A lone tyrosine stands among the acidic and basic side chains of a largely helical patch on HPr, a bacterial phosphocarrier protein. That patch is the site for the antibody Fv below. Every structure and binding effect described here comes from computation rather than experiment.

Target: MIRKKFVINAKYGVHLRPAVRIYEAIKDSRSKVEIKKDDNVVDARSTLGIITLNILPGDTIEIIVNGPDEQEVIERLTNLIEYQRLGEEDDN

Starting Fv: VH: EVQLVESGGGLVQPGGSLRLSCAASGFSLYYFYVHWVRQAPGKGLEWVASISAFFSSTSYADSVKGRFTISADTSKNTAYLQMNSLRAEDTAVYYCARIGLNALAYWGQGTLVTVSS VL: DIQMTQSPSSLSASVGDRVTITCRASQSIGNYLAWYQQKPGKAPKLLIYSASTLQSGVPSRFSGSRSGTDFTLTISSLQPEDFATYYCQQHYNKRLTFGQGTKVEIK

Structure prediction before any mutation:
Amino acid sequence: MIRKKFVINAKYGVHLRPAVRIYEAIKDSRSKVEIKKDDNVVDARSTLGIITLNILPGDTIEIIVNGPDEQEVIERLTNLIEYQRLGEEDDN
Amino acid sequence: EVQLVESGGGLVQPGGSLRLSCAASGFSLYYFYVHWVRQAPGKGLEWVASISAFFSSTSYADSVKGRFTISADTSKNTAYLQMNSLRAEDTAVYYCARIGLNALAYWGQGTLVTVSS
Amino acid sequence: DIQMTQSPSSLSASVGDRVTITCRASQSIGNYLAWYQQKPGKAPKLLIYSASTLQSGVPSRFSGSRSGTDFTLTISSLQPEDFATYYCQQHYNKRLTFGQGTKVEIK
């Protein structure tokens, strides 16, 4: 099991498009992936669940990954959330 | 174990072409940006190009734009750098690299490209 | 592009010395800065990411810090194996840029 906290720095937080990207990053994984904000925990495979967390810029979330490919999954999600800022920064 | 292995370097004349490969293992190339970074003899590191199949995105340094094309074949878990119209200043060791948690944690051994008449 | 101005270009130091290398970004890049060590004939090795986070397996004598757009790599007690060239690198945007490098020579 891997737990990692993220401060969301995407300009518009986690709305529909970032939620779909999170799902697509993990849909083929055999690990259980959950996203926690405050007291609320949702399945990362539920885009509706992710949207209902109402994740805004500056919010802290925790991602919980448990399964046989958990190390690759946390690297995928770290790249998506921190390095790519949910895909908002394309070109400069 | 994450590994990147570059190949395809060699000696080529100015104006020639060369195709580099970056064979990835221990992870699915589809989900990660892969970068080409080069280093001319005795010089610093210079980013060349990047690709993500996941984002359908490519980026190029200005020094190579229009001459180099980065691509990926996810079925072979391999990225490629097609280098055309080569110049002497393209002489360098070419590395492929991948992001770990936040920075380039995984590097290949490099492949040498020499452009000389 | 974001320019990374690294200084000094080279330095000589003795084993046990405290070594400080600086890097300045031409604009705000937050903590999106990494430090690499490179020995002759080898690929770069990641030391520090996110400005101050130590990569797994890197000795604790290495540390990184940030003040605004100024970033510092510190080696608290230089060892013989630390003879290398060091690069900073920003990954704030997709057009990655490196500092020019700092060659550390053991005297």

Numbering runs sequentially along each chain. Antibody residues are marked VH or VL, and unmarked residues, such as that tyrosine, Tyr83, belong to HPr.

## Round 1: VH 28 and VL 93

In CDR-H1, the VH Ser28 backbone hydrogen-bonds to Glu72, while VL Asn93 in CDR-L3 grazes Arg85 and Glu89. What does VH S28T + VL N93R do?

The pair is predicted to boost binding and becomes the running best. The threonine keeps the backbone bond and adds its side chain to the bonding with Glu72, while the arginine only brushes Glu89. A better-placed hydroxyl or positive charge near an acidic loop could be responsible.

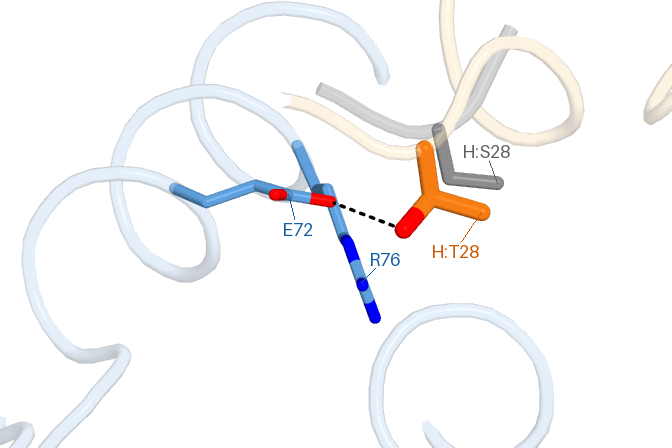
VH S28T beside Glu72 and Arg76, with the old side chain gray, the new one orange and target residues blue. Dashes in these pictures mark polar contacts in a single prediction; the text counts only contacts that most of the models share.

## Round 2: VH 26 and 32

VH Gly26 skims Glu72, and VH Phe32 rests against Glu72, Glu75 and Arg76. How does VH G26N + F32V fare?

It is predicted to diminish binding. Neither new residue holds a steady contact, and CDR-H1 loses hydrogen bonds to Glu72 and Asp28. Valine is probably too short to replace the ring, though losing glycine's flexibility may also matter.

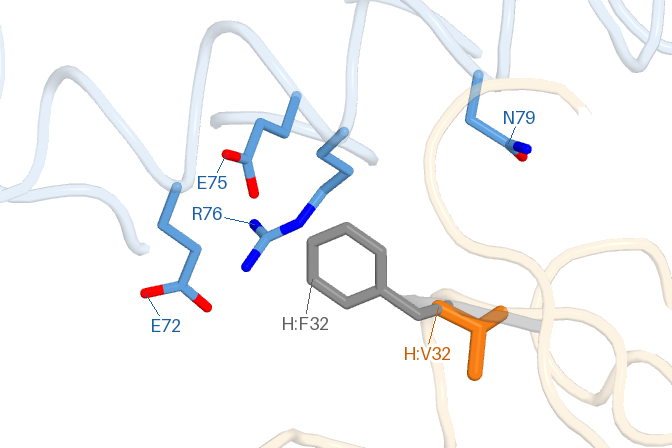
VH F32V with Glu72, Glu75, Arg76 and Asn79.

## Round 3: VH 31 and VL 96

VH Tyr31 lies against Ala25, Asp28 and Arg76 and hydrogen-bonds to Asp28. VL Leu96 just reaches Tyr83. What follows from VH Y31R + VL L96Q?

Predicted binding diminishes sharply. The complex cannot be modelled reliably, so contacts offer no explanation and neither mutation can be singled out.

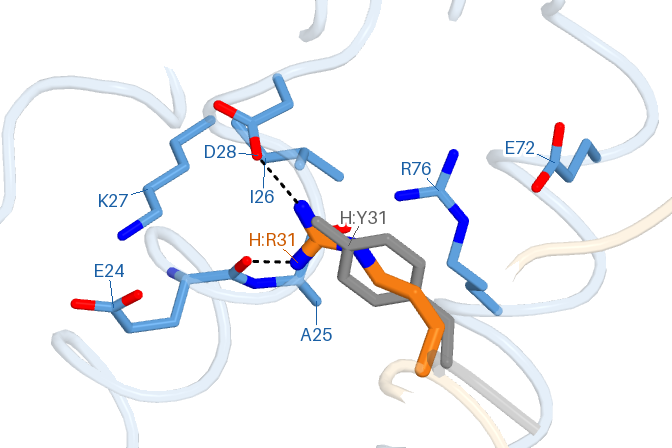
VH Y31R near Ala25, Asp28 and Arg76.

## Round 4: VH 31

What if VH Y31L alone replaces the ring that spans Ala25, Asp28 and Arg76?

This is predicted to diminish binding greatly. Leucine retains Arg76 and makes a backbone hydrogen bond to Asn79, but loses Ala25 and Asp28. Hydrophobicity without tyrosine's reach seems insufficient.

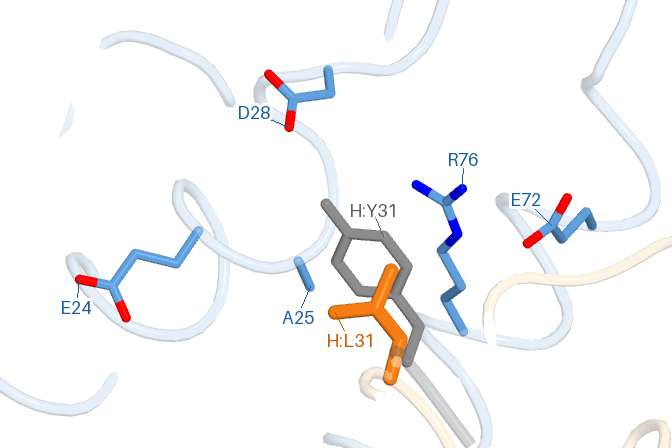
VH Y31L with Ala25, Asp28 and Arg76.

## Round 5: VH 101 and VL 93

VH Leu101 in CDR-H3 leans on Thr78, and VL Arg93 brushes Glu89. What comes of VH L101D + VL R93Q?

Predicted binding is essentially unchanged, and the running best stays. Aspartate keeps Thr78 and forms a salt bridge with Lys4, while glutamine still grazes Glu89. Both positions may be tolerant, or their effects may cancel.

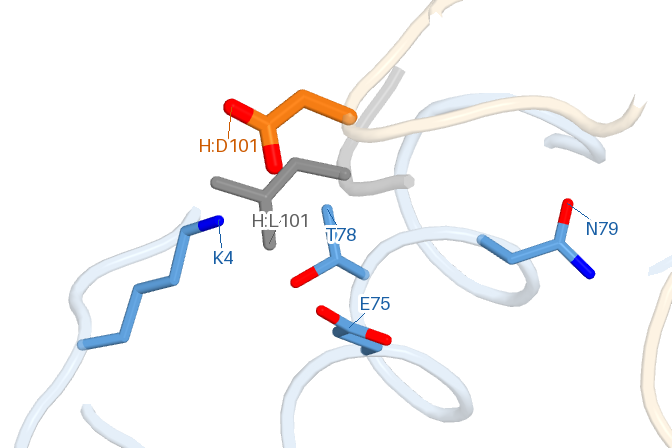
VH L101D with Lys4 and Thr78.

## Round 6: VH 54 and VL 32

VH Phe54 in CDR-H2 covers Glu24 and Ala25. VL Tyr32 in CDR-L1 lies against Arg85 and hydrogen-bonds to it and to the Glu82 backbone. Where does VH F54I + VL Y32M lead?

The pair is predicted to diminish binding. Isoleucine keeps only Glu24, and methionine touches Arg85 without the hydrogen bonds. Either the reduced coverage or the missing hydroxyl could explain it.

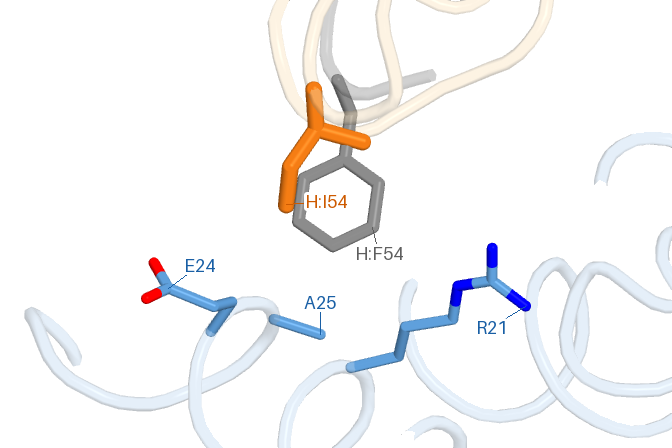
VH F54I with Arg21, Glu24 and Ala25.

## Round 7: VH 31 and VL 94

VH Tyr31 hydrogen-bonds to Asp28, and VL Lys94 forms a salt bridge with Asp90. What is the effect of VH Y31F + VL K94Y?

Binding is predicted to diminish. Phenylalanine holds Ala25 and Arg76 but loses Asp28, and the new tyrosine merely grazes Asn92. Each mutation removes a polar contact, so either may contribute. The drop is smaller than with VH Y31L, suggesting that the ring itself has value.

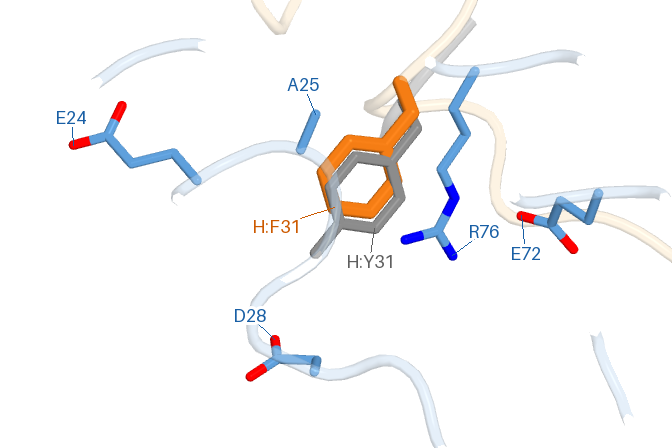
VH Y31F with Ala25, Asp28 and Arg76.

## Round 8: VH 98

VH Arg98 in CDR-H3 makes a salt bridge with Glu75. What happens with VH R98L?

Predicted binding holds about level, and the mutation is not kept. Leucine has no steady target contact, and the CDR-H1 hydrogen bonds to Glu72 and Asp28 disappear too. The contacts do not explain this tolerance, although salt bridges often gain little over hydration of the separate charges.

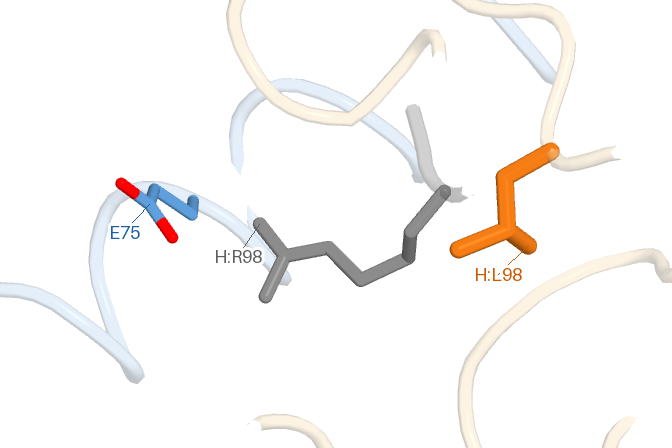
VH R98L with Glu75.

## Round 9: VH 99

VH Ile99 sits against Tyr83. How does VH I99F compare?

It is predicted to boost binding and joins the running best. Phenylalanine keeps Tyr83, VH His35 now packs there too, VH Tyr33 hydrogen-bonds to Gln84, and VH Leu101 reaches Ile74. A snugger aromatic cluster probably outweighs losing the VH Thr28 side-chain bond and the VL Lys94 bridge to Asp90.

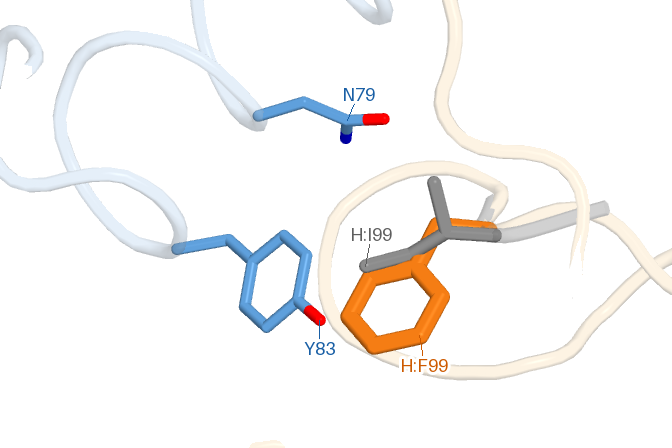
VH I99F with Asn79 and Tyr83.

## Round 10: VH 33 and VL 96

VH Tyr33 contacts Tyr83 and hydrogen-bonds to Gln84, while VL Leu96 skims Tyr83. What does VH Y33L + VL L96F do?

The combination is predicted to diminish binding. Leucine touches Gln84 and bonds to Asn79 through its backbone, but neither new residue holds Tyr83. VH His35 loses its packing there, and CDR-H3 its backbone bonds to Asn79. Either mutation may have disturbed the cluster.

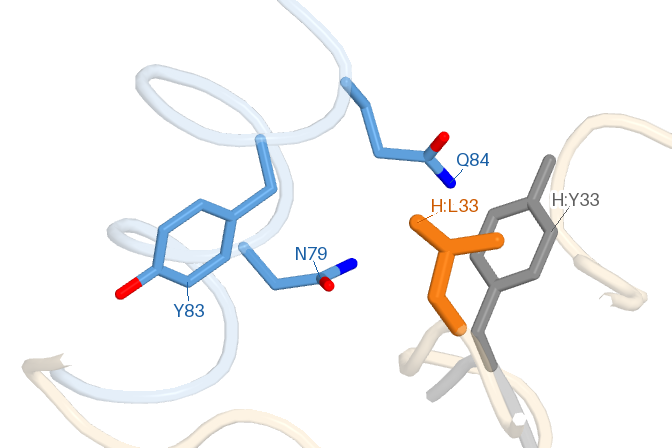
VH Y33L with Asn79, Tyr83 and Gln84.

## Round 11: VH 27

VH Phe27 makes only glancing contact with Glu72. What should VH F27L do?

It is predicted to diminish binding steeply. Leucine has no steady contact, and neighbouring CDR-H1 residues lose contacts with Glu72, Asp28 and Tyr83. The phenylalanine probably supports the loop's shape from within.

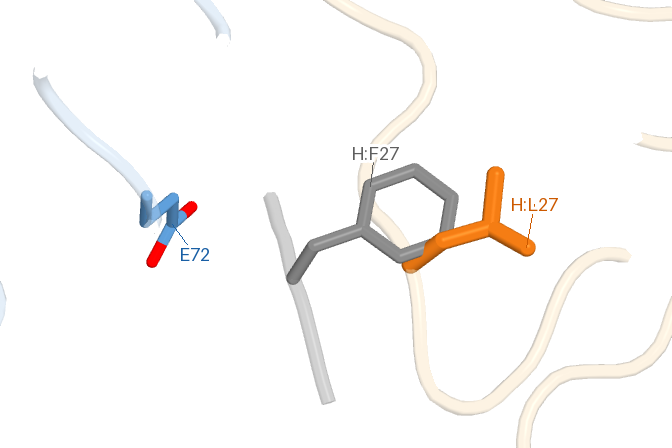
VH F27L with Glu72.

## Round 12: VH 31

VH Tyr31 touches Ala25, acidic Asp28 and basic Arg76. How does VH Y31E fare?

A large drop in binding is predicted. Glutamate forms a salt bridge with Arg76 but loses Ala25 and Asp28. As with leucine, holding Arg76 apparently cannot replace the ring's broad coverage, and nearby Asp28 may repel the charge.

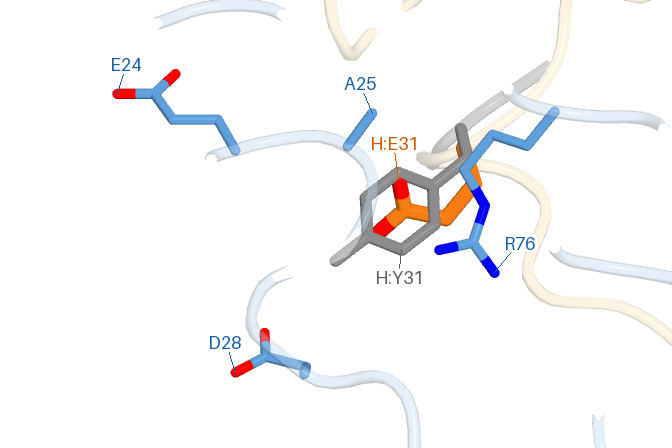
VH Y31E with Ala25, Asp28 and Arg76.

## Round 13: VL 92

The VL Tyr92 backbone hydrogen-bonds to Arg85. What results from VL Y92N?

Binding is predicted to stay much the same, so the running best stands. Asparagine only brushes Arg85, suggesting that neither the ring nor that bond contributes much.

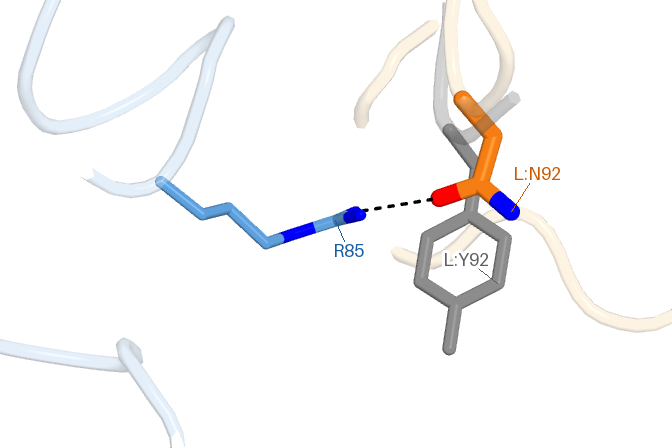
VL Y92N with Arg85.

## Round 14: VH 28 and 99

VH Thr28 bonds to Glu72 through its backbone, and VH Phe99 meets Tyr83. What about VH T28L + F99Y?

Together they are predicted to diminish binding. Both contacts survive, but VH Tyr33 and VH His35 no longer pack against Tyr83. The added hydroxyl may crowd the cluster, though the leucine could also be the cause.

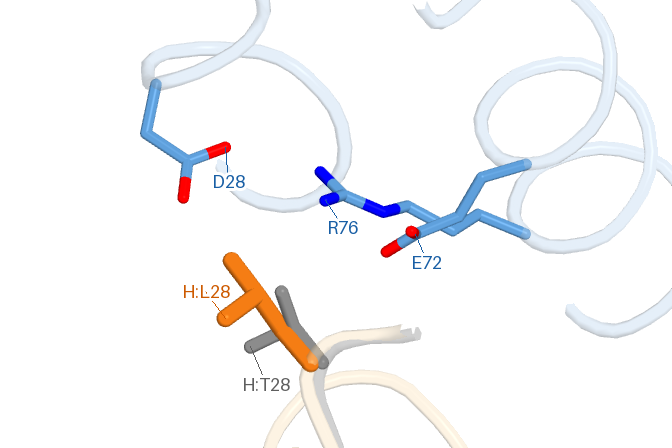
VH T28L with Asp28, Glu72 and Arg76.

## Round 15: VH 100

The VH Gly100 backbone hydrogen-bonds to Asn79. What follows from VH G100R?

This is predicted to diminish binding. The pose shifts, arginine only skims Glu75 and Tyr83, and the bonds to Asn79 at this position and to Glu72 and Asp28 in CDR-H1 are lost. There is probably too little room for a long side chain.

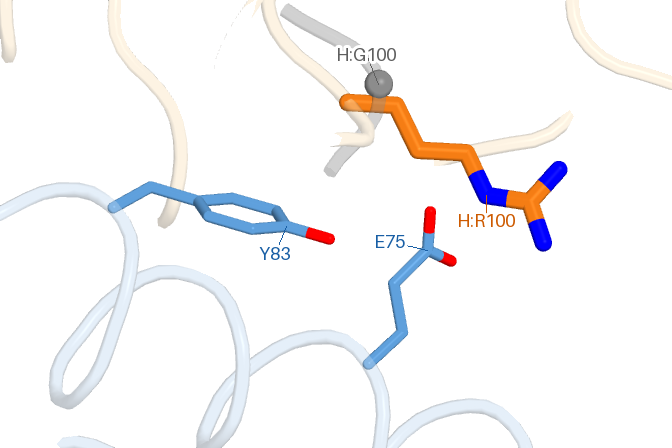
VH G100R with Glu75 and Tyr83, the old binder laid onto the new pose.

## What the target wants

The overall best comes from round 9 and carries VH S28T + I99F and VL N93R. It is predicted to bind far better than the start, with a confidently modelled interface.

Final Fv: VH: EVQLVESGGGLVQPGGSLRLSCAASGFTLYYFYVHWVRQAPGKGLEWVASISAFFSSTSYADSVKGRFTISADTSKNTAYLQMNSLRAEDTAVYYCARFGLNALAYWGQGTLVTVSS VL: DIQMTQSPSSLSASVGDRVTITCRASQSIGNYLAWYQQKPGKAPKLLIYSASTLQSGVPSRFSGSRSGTDFTLTISSLQPEDFATYYCQQHYRKRLTFGQGTKVEIK

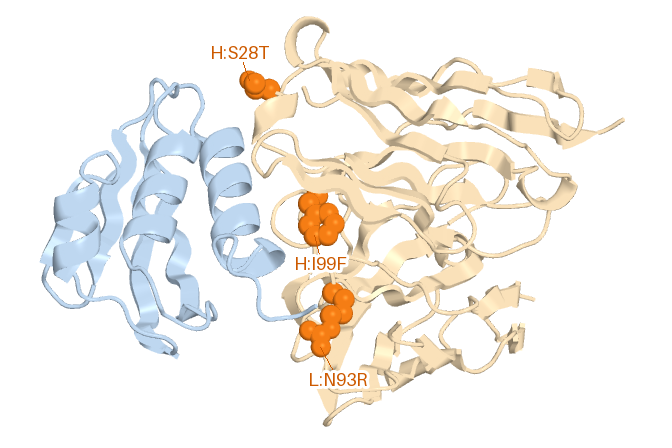
The final complex, with HPr pale blue, the Fv pale orange and side chains that differ from the start as orange spheres.

The predictions favor an aromatic cluster around Tyr83, with phenylalanine at VH 99 alongside VH Tyr33, VH His35 and VL His91. They favor tyrosine at VH 31 to span Ala25, Asp28 and Arg76, phenylalanine at VH 27, probably as loop support, and glycine at VH 100 against Asn79. Paired mutations argue more tentatively for VH Thr28 with VL Arg93, and for keeping the rings at VH 32, VH 33, VH 54 and VL 32.

VH 98 and VL 92 appear tolerant, as may VH 101. The changes to avoid are trading CDR-H1 rings for aliphatic or charged side chains, adding bulk at VH 100, and giving up broad packing for a salt bridge.